Designing a minibinder against a CopG domain protein

The target is a ribbon-helix-helix protein, annotated as containing a CopG domain, from Candidatus Pacearchaeota.

Target sequence: MDRPITTRIPEEFLARIKELAERENLDTSAVIRRLLARALEEEKFKITLEKLSLHKISISQAAKILNISIWEMLEIAKENNLDWTGYDEKELEHDLRVLGR

Starting binder sequence: QTPMGRAVDQLERFREWVVDARRAREAGRLTAAEVREVLEEAISLAERLVWRALGGRGYVEDAELLIAELRERERRAAQ

Predicted structure:
Amino acid sequence: MDRPITTRIPEEFLARIKELAERENLDTSAVIRRLLARALEEEKFKITLEKLSLHKISISQAAKILNISIWEMLEIAKENNLDWTGYDEKELEHDLRVLGR
Amino acid sequence: QTPMGRAVDQLERFREWVVDARRAREAGRLTAAEVREVLEEAISLAERLVWRALGGRGYVEDAELLIAELRERERRAAQ
Repeated sequence: MDRPITTRIPEEFLARIKELAERENLDTSAVIRRLLARALEEEKFKITLEKLSLHKISISQAAKILNISIWEMLEIAKENNLDWTGYDEKELEHDLRVLGR
Repeated sequence: QTPMGRAVDQLERFREWVVDARRAREAGRLTAAEVREVLEEAISLAERLVWRALGGRGYVEDAELLIAELRERERRAAQ
């Protein structure tokens, strides 16, 4: 259920919102809702990575929060160099040797 | 790059091996039986690496989910 809120925004922001509304053929309320949804998703992503890096959640919990596969979450963790397991270099070298790699 | 990140890279290489085998099949360089052999070996190696990297240090649920997703991805690719 949608609920109203009221806030004041800089005139520059309003002008940019009106330009987007015109370009997309939407009313300003629709543009505002879209931008807020995007920003909130971006904040969720940032917070989730922070929790994962602090060992507060597991990789599968992070994937569930972000509504992505665990594989995609592993790639994101790799891209951000997160040490979420404690798996070390000696263990990796041993495991690759066992697999013939 | 973290050791886990390098393990993820190796998992990606197993997947790439399967993709390359399927492309070779389409080009007539491999038979369907040869592609199946690559797929079976790549999945086996991927599952073993996941269990060693995750299951062995207590990330059992994460390992199970990752293996299930790897199997599902390969099942869909085979259709």

All structures and binding effects here are computed predictions that only experiments could confirm.

Problem 1. The starting binder is the first template, the best design so far, into which substitutions go. Determine whether predicted binding rises after L11N. Solution. No, it falls sharply. Binder L11, in helix 1, rests against target W71, and with asparagine the complex cannot be reliably modelled. A polar amide is probably a poor replacement for leucine against the indole ring.

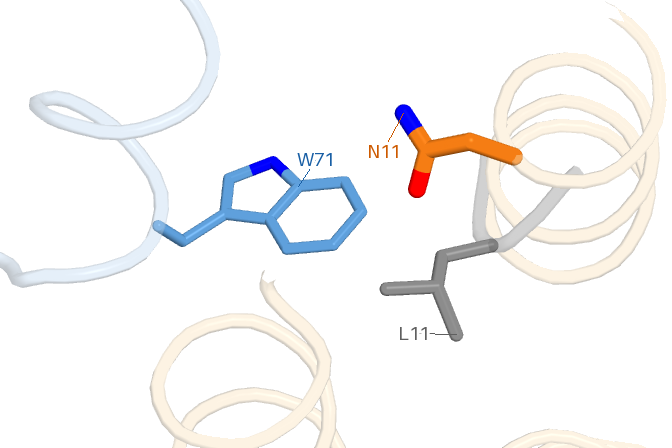
L11N laid onto the template's pose near target W71, with the old side chain gray, the new one orange and target residues blue. Only one of the repeated predictions is pictured each time, with dashes for its possible hydrogen bonds; a bond that most other predictions lack is treated as absent in the text.

Problem 2. Is it correct to say that the V8L and L11M design outperforms the template in predicted binding? Solution. Incorrect; it underperforms. In binder helix 1, M11 keeps the contact with target W71, but L8 meets only target L74, whereas valine also touches K78. Smaller contacts shift elsewhere. Both new side chains are hydrophobic, so shape may be the difficulty, though neither is tested alone.

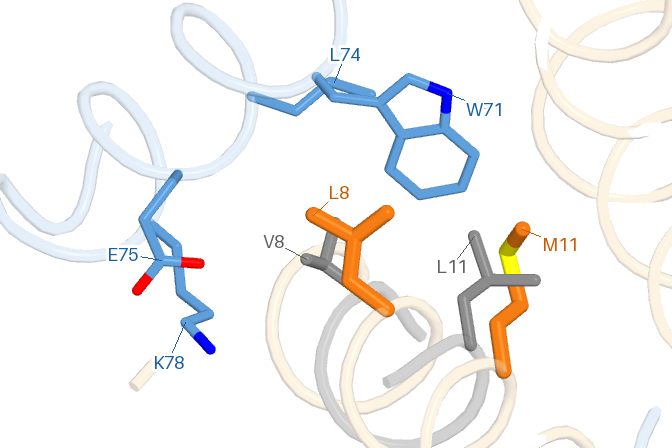
V8L and L11M beside target W71, L74, E75 and K78.

Problem 3. If T2R and E69M went into the binder, would the modelled complex be more or less stable? Solution. Much less stable. Binder T2, in the N-terminal loop, touches target N81 and D83, while E69, in helix 3, lies against target S69 and I70 and hydrogen-bonds to the I70 backbone. The design has no dependable placement. Methionine's side chain cannot replace that bond, but the bulky arginine could also be responsible.

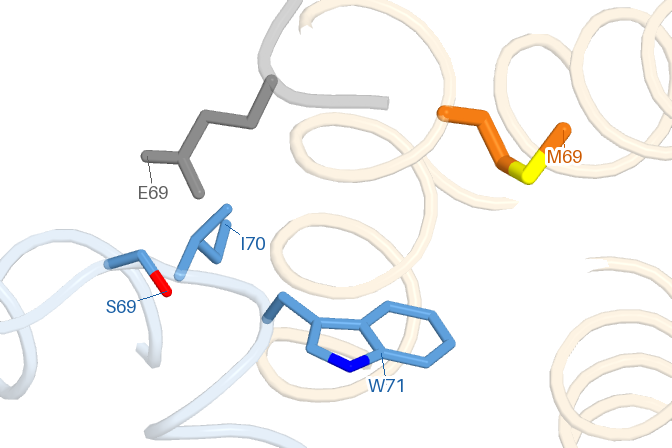
E69M laid onto the template's pose near target S69, I70 and W71.

Problem 4. Are M4W and R73F likely to be harmful to predicted binding? Solution. Yes, likely harmful. Binder M4, in helix 1, nestles against target W84, T85 and Y87, and R73, in helix 3, lies along target W71. The new binding geometry is uncertain. Rigid rings may fit these aromatic surfaces less well than the flexible chains they replace.

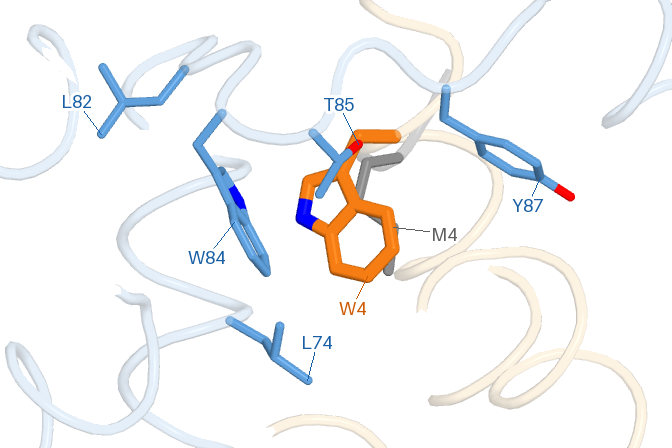
M4W among target L74, L82, W84, T85 and Y87.

Problem 5. Determine whether computed binding rises after T2S and L45Q. Solution. No, it drops steeply, and no reliable complex emerges. Serine removes a methyl group from the binder loop beside target N81 and D83. Glutamine puts a polar group in helix 2 where L45 meets target L99. Losing that leucine pairing is a plausible cause, but the two effects cannot be separated.

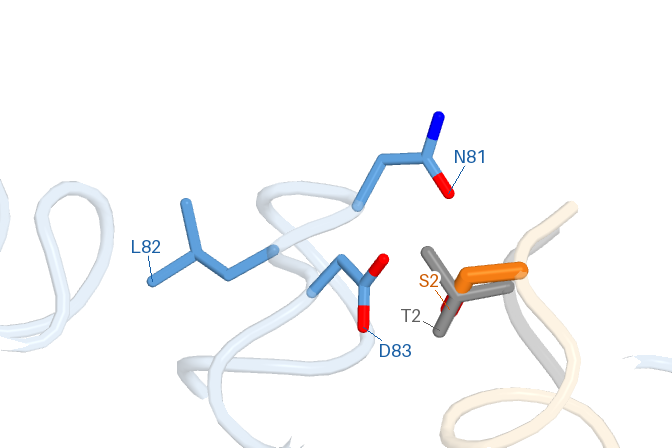
T2S beside target N81, L82 and D83.

Problem 6. Is it correct to say that the R6L and Y59R design is predicted to bind better than the template? Solution. Incorrect; it does far worse. Binder R6, in helix 1, forms a salt bridge with target E89 and touches L92. Binder Y59, in a loop, covers target W84 and T85 and hydrogen-bonds to the W84 backbone. The design cannot be placed with confidence, perhaps because it gives up both a charge pair and an aromatic contact.

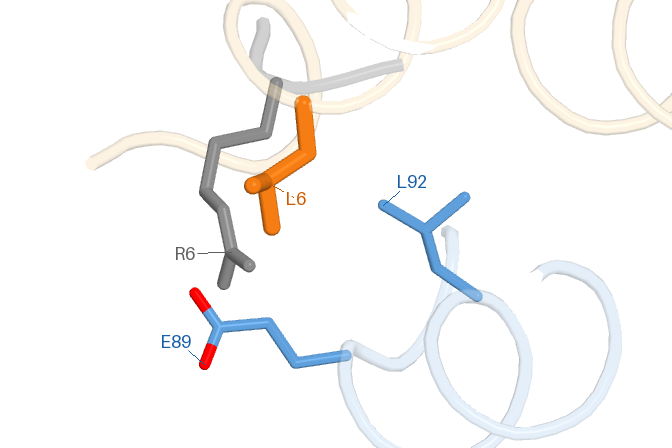
R6L near target E89 and L92.

Problem 7. With F14L and E37R, would the predicted complex be more or less stable? Solution. About equally stable, so the template stays. Binder F14, in helix 1, leans on target R101, which the smaller leucine only grazes. Binder position 37, in helix 2, makes no lasting target contact with either charge. The phenyl ring appears dispensable.

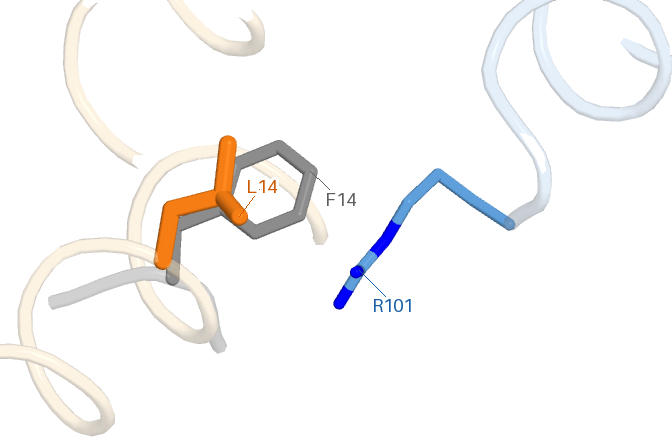
F14L next to target R101.

Problem 8. Are R48D and R57D likely to harm modelled binding? Solution. Yes, likely very harmful. In binder helix 2, R48 lies against target L99, and R57 touches target Y87 and pairs with E91. The design's position on the target is unresolved. Short, negative aspartates probably lose that packing and may be repelled by the acidic target helix carrying E91 and D95.

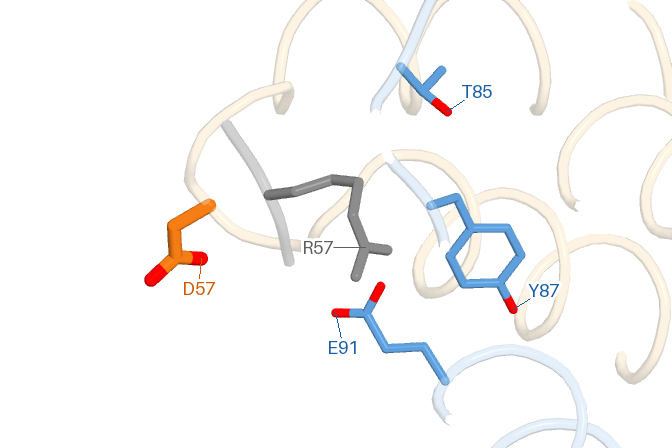
R57D laid onto the template's pose near target T85, Y87 and E91.

Problem 9. Determine whether predicted binding rises after F14L and R48Q. Solution. Yes, it rises, and this design becomes the template. Binder L14 again just brushes target R101, while Q48 keeps arginine's contact with target L99, so that contact needs no positive charge. Binder T2 loses touch with target D83, and binder R52 loses a hydrogen bond to target H94. These contacts do not explain the gain, and neither substitution is tested alone.

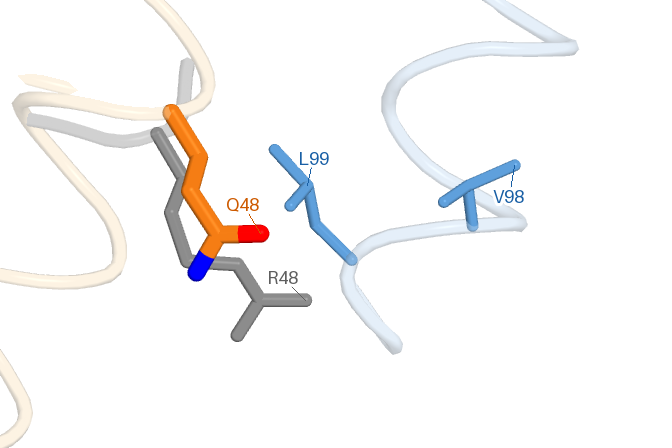
R48Q beside target V98 and L99.

Problem 10. Is it correct to say that adding Q10E and E61R improves on the template's computed binding? Solution. Correct; the design outperforms the template and replaces it. In binder helix 1, E10 keeps glutamine's contact with target L96 and adds a salt bridge to target R101. Binder L49 also reaches L96. Position 61, in binder helix 3, has no persistent target contact before or after. The new charge pair is an attractive explanation, although E61R may contribute.

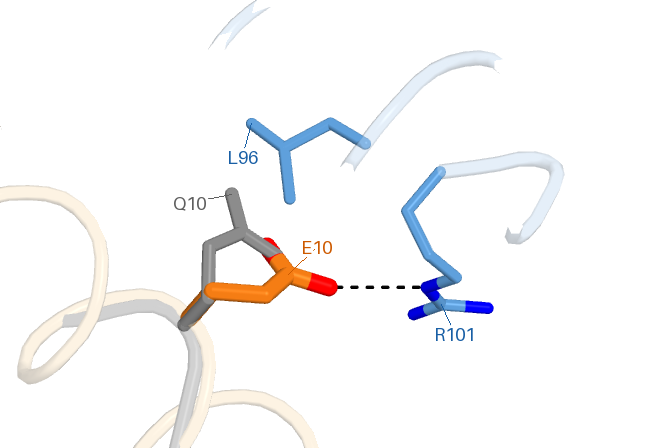
Q10E with target L96 and R101.

Problem 11. If D62S went into the binder, would the modelled complex be more or less stable? Solution. Far less stable. Binder D62, in helix 3, touches target I59 and hydrogen-bonds to S58 and S60, including the S60 backbone. Serine leaves no trustworthy binding arrangement. The carboxylate probably caps the start of this target helix in a way that a shorter, neutral side chain cannot.

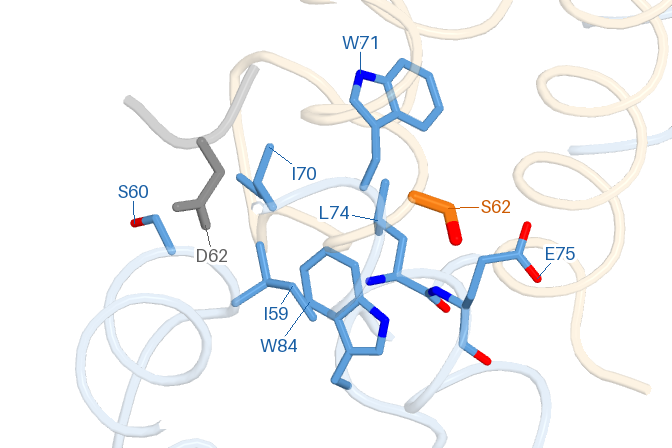
D62S laid onto the template's pose, with target I59, S60, I70, W71, L74, E75 and W84.

Problem 12. Are R57M and L66N likely to be harmful to predicted binding? Solution. Yes, likely severely so, and the complex is poorly defined. Methionine in binder helix 2 cannot keep R57's salt bridge to target E91. Asparagine in helix 3 brings a polar group to where L66 meets target I70, W71 and L74. Either loss could account for the result.

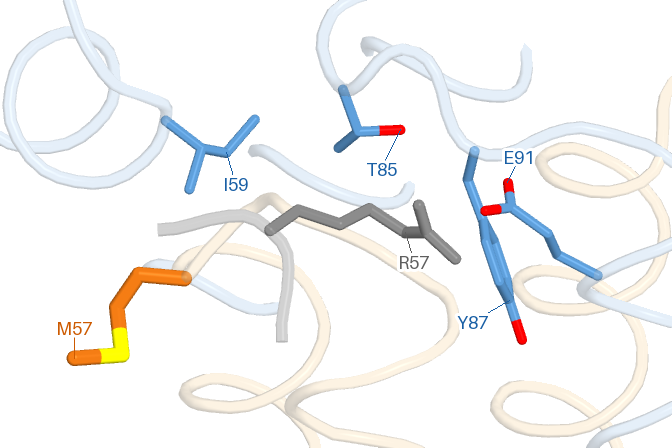
R57M laid onto the template's pose near target I59, T85, Y87 and E91.

Problem 13. Determine whether computed binding rises after A53Q and D62V. Solution. No, it falls a long way, leaving no convincing placement. Binder A53, in helix 2, sits against target Y87, where glutamine may be too large. Valine's side chain cannot make D62's hydrogen bonds to target S58 and S60. That fits the D62S result, though A53Q may share the blame.

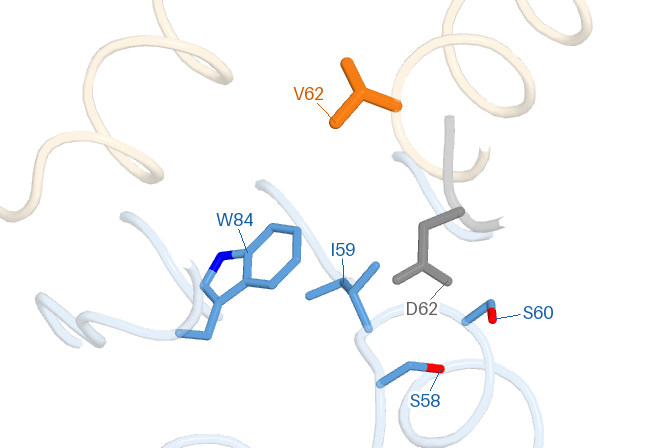
D62V laid onto the template's pose near target S58, I59, S60 and W84.

Problem 14. Is it correct to say that the R75E design surpasses the template in predicted binding? Solution. Correct; it does better and becomes the template. Binder position 75, in helix 3, has no stable target contact as either residue. Elsewhere, binder V8 gains contact with target W71, binder L66 loses it, and binder L49 parts from target L96. These shifts offer no clear explanation, so the charge reversal may act indirectly.

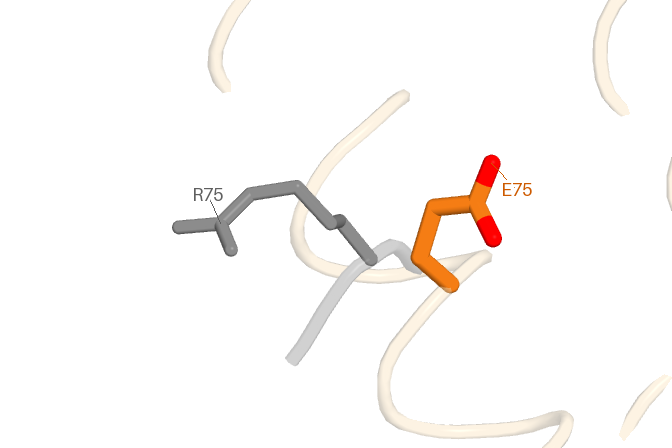
R75E, with no target residue close enough to be drawn.

Problem 15. With P3V and R52W, would the computed complex be more or less stable? Solution. Much less stable. Binder P3, at the start of helix 1, fits against target Y87, D88, E89 and L92. Binder R52, in helix 2, touches target V98 and forms a salt bridge with D95. No firm placement is found. Losing proline's compact ring, or trading a charge pair for a bulky indole, could each be responsible.

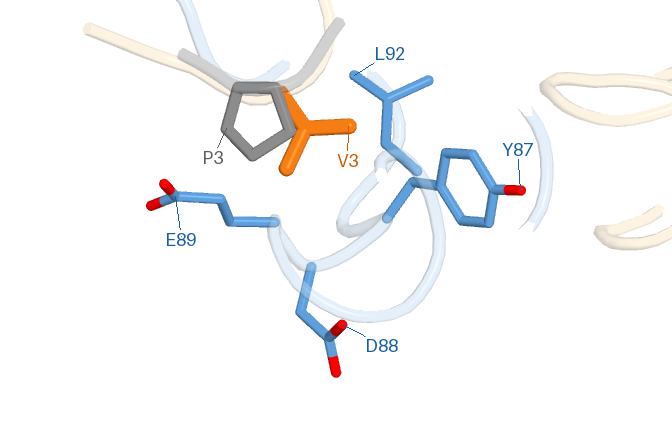
P3V among target Y87, D88, E89 and L92.

Problem 16. Are L54R and L65V likely to harm predicted binding? Solution. Yes, likely very harmful. Binder L54, in helix 2, rests on target W84, and L65, in helix 3, on target I70. The design's contacts cannot be reliably assigned. Arginine may push a charge into hydrophobic packing, while valine is shorter than leucine and less suited to a helix.

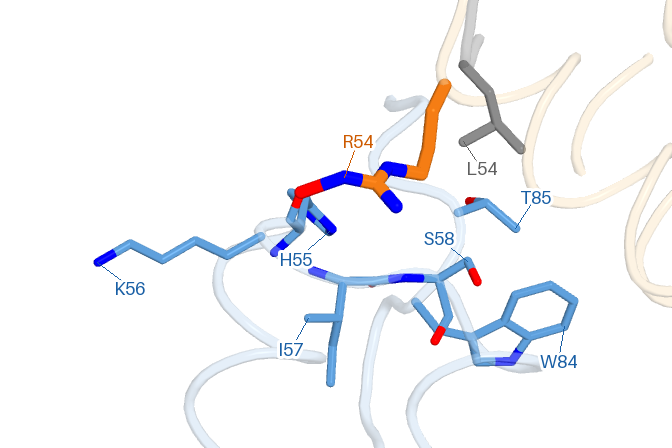
L54R near target H55, K56, I57, S58, W84 and T85.

Problem 17. Determine whether modelled binding rises after Q1M and G56P. Solution. No, it stays about flat, and the template is kept. At the binder's N-terminus, Q1 only skims target K78 and N81, whereas methionine settles against K78. Position 56, in binder helix 2, stays clear of the target, and binder L49 regains target L96. The added contacts bring no evident net benefit.

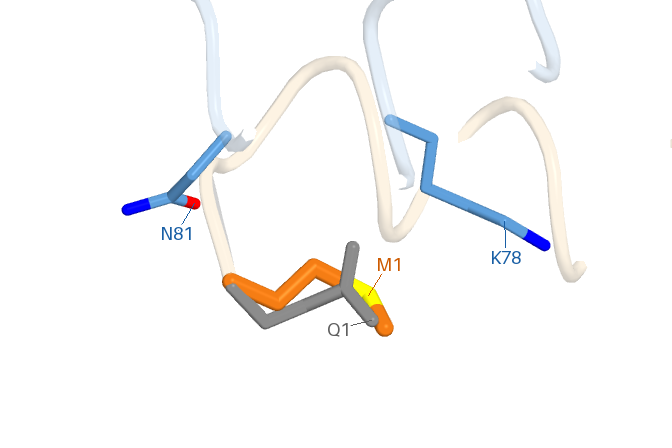
Q1M, from the design with G56P, near target K78 and N81.

Problem 18. Is it correct to say that the Q1M and E74F design beats the template in predicted binding? Solution. Incorrect; performance is on par. Binder M1 again meets target K78, position 74 in binder helix 3 makes no regular target contact either way, and binder R52 loses touch with target V98. A second level result suggests that methionine at the terminus adds little.

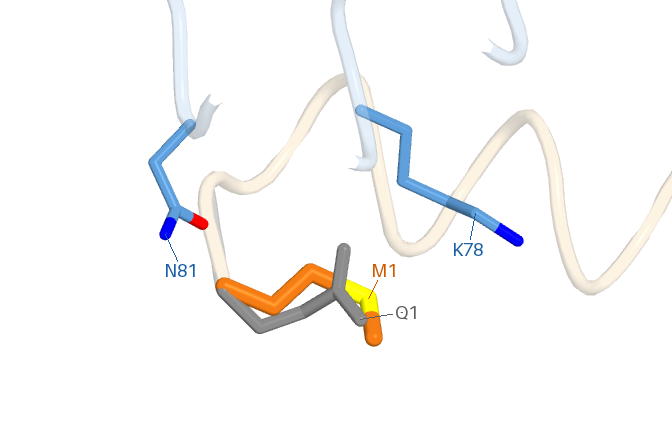
Q1M, from the design with E74F, near target K78 and N81.

Problem 19. If P3I and G5Y went into the binder, would the predicted complex be more or less stable? Solution. Far less stable, with no dependable geometry. In binder helix 1, isoleucine replaces the proline fitted against target Y87 to E89 and L92. Tyrosine replaces a glycine lying just within reach of target K78. Crowding is plausible at either site, and as with P3V, proline's role is not isolated.

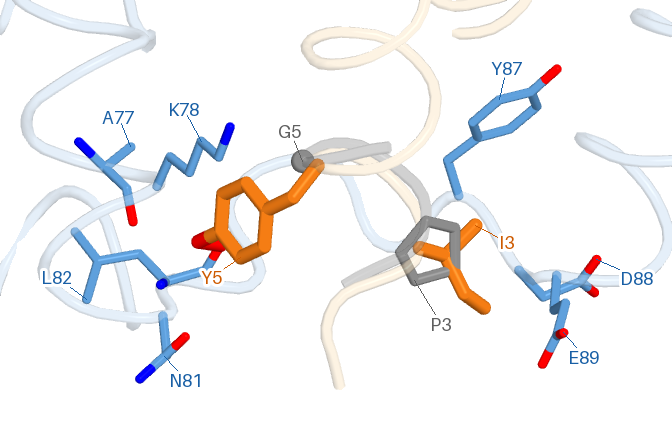
P3I and G5Y with target A77, K78, N81, L82, Y87, D88 and E89.

The best design overall comes from Problem 14 and carries Q10E, F14L, R48Q, E61R and R75E. It is predicted to bind far better than the starting binder, with a confidently modelled interface.

Final binder sequence: QTPMGRAVDELERLREWVVDARRAREAGRLTAAEVREVLEEAISLAEQLVWRALGGRGYVRDAELLIAELREREERAAQ

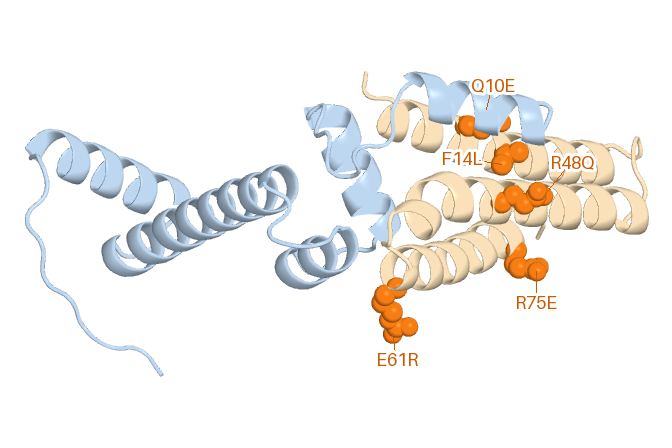
The final complex, with the target pale blue, the binder pale orange and side chains that differ from the start as orange spheres.

The predictions favor hydrophobic side chains over the target's nonpolar patches: binder V8, L11, L65, L66 and L70 against target I70, W71 and L74; binder P3, M4, A53, L54 and Y59 around target W84 and Y87; and binder L45 and L49 against target L99. Around these, they favor matched charges, with binder R6, R52 and R57 facing target E89, D95 and E91, and binder D9 and E10 facing target K78 and R101. Binder D62 and E69 supply hydrogen bonds to the target's backbone.

The firmest evidence comes from single substitutions, which favor leucine over asparagine at binder position 11, aspartate over serine at 62 and glutamate over arginine at 75. Paired substitutions suggest tolerance at 1, 14, 37, 56 and 74, and room for glutamine at 48. They argue more tentatively against polar groups in the hydrophobic patches, extra bulk near the start of helix 1, and removing the arginines that face the target's acidic helix.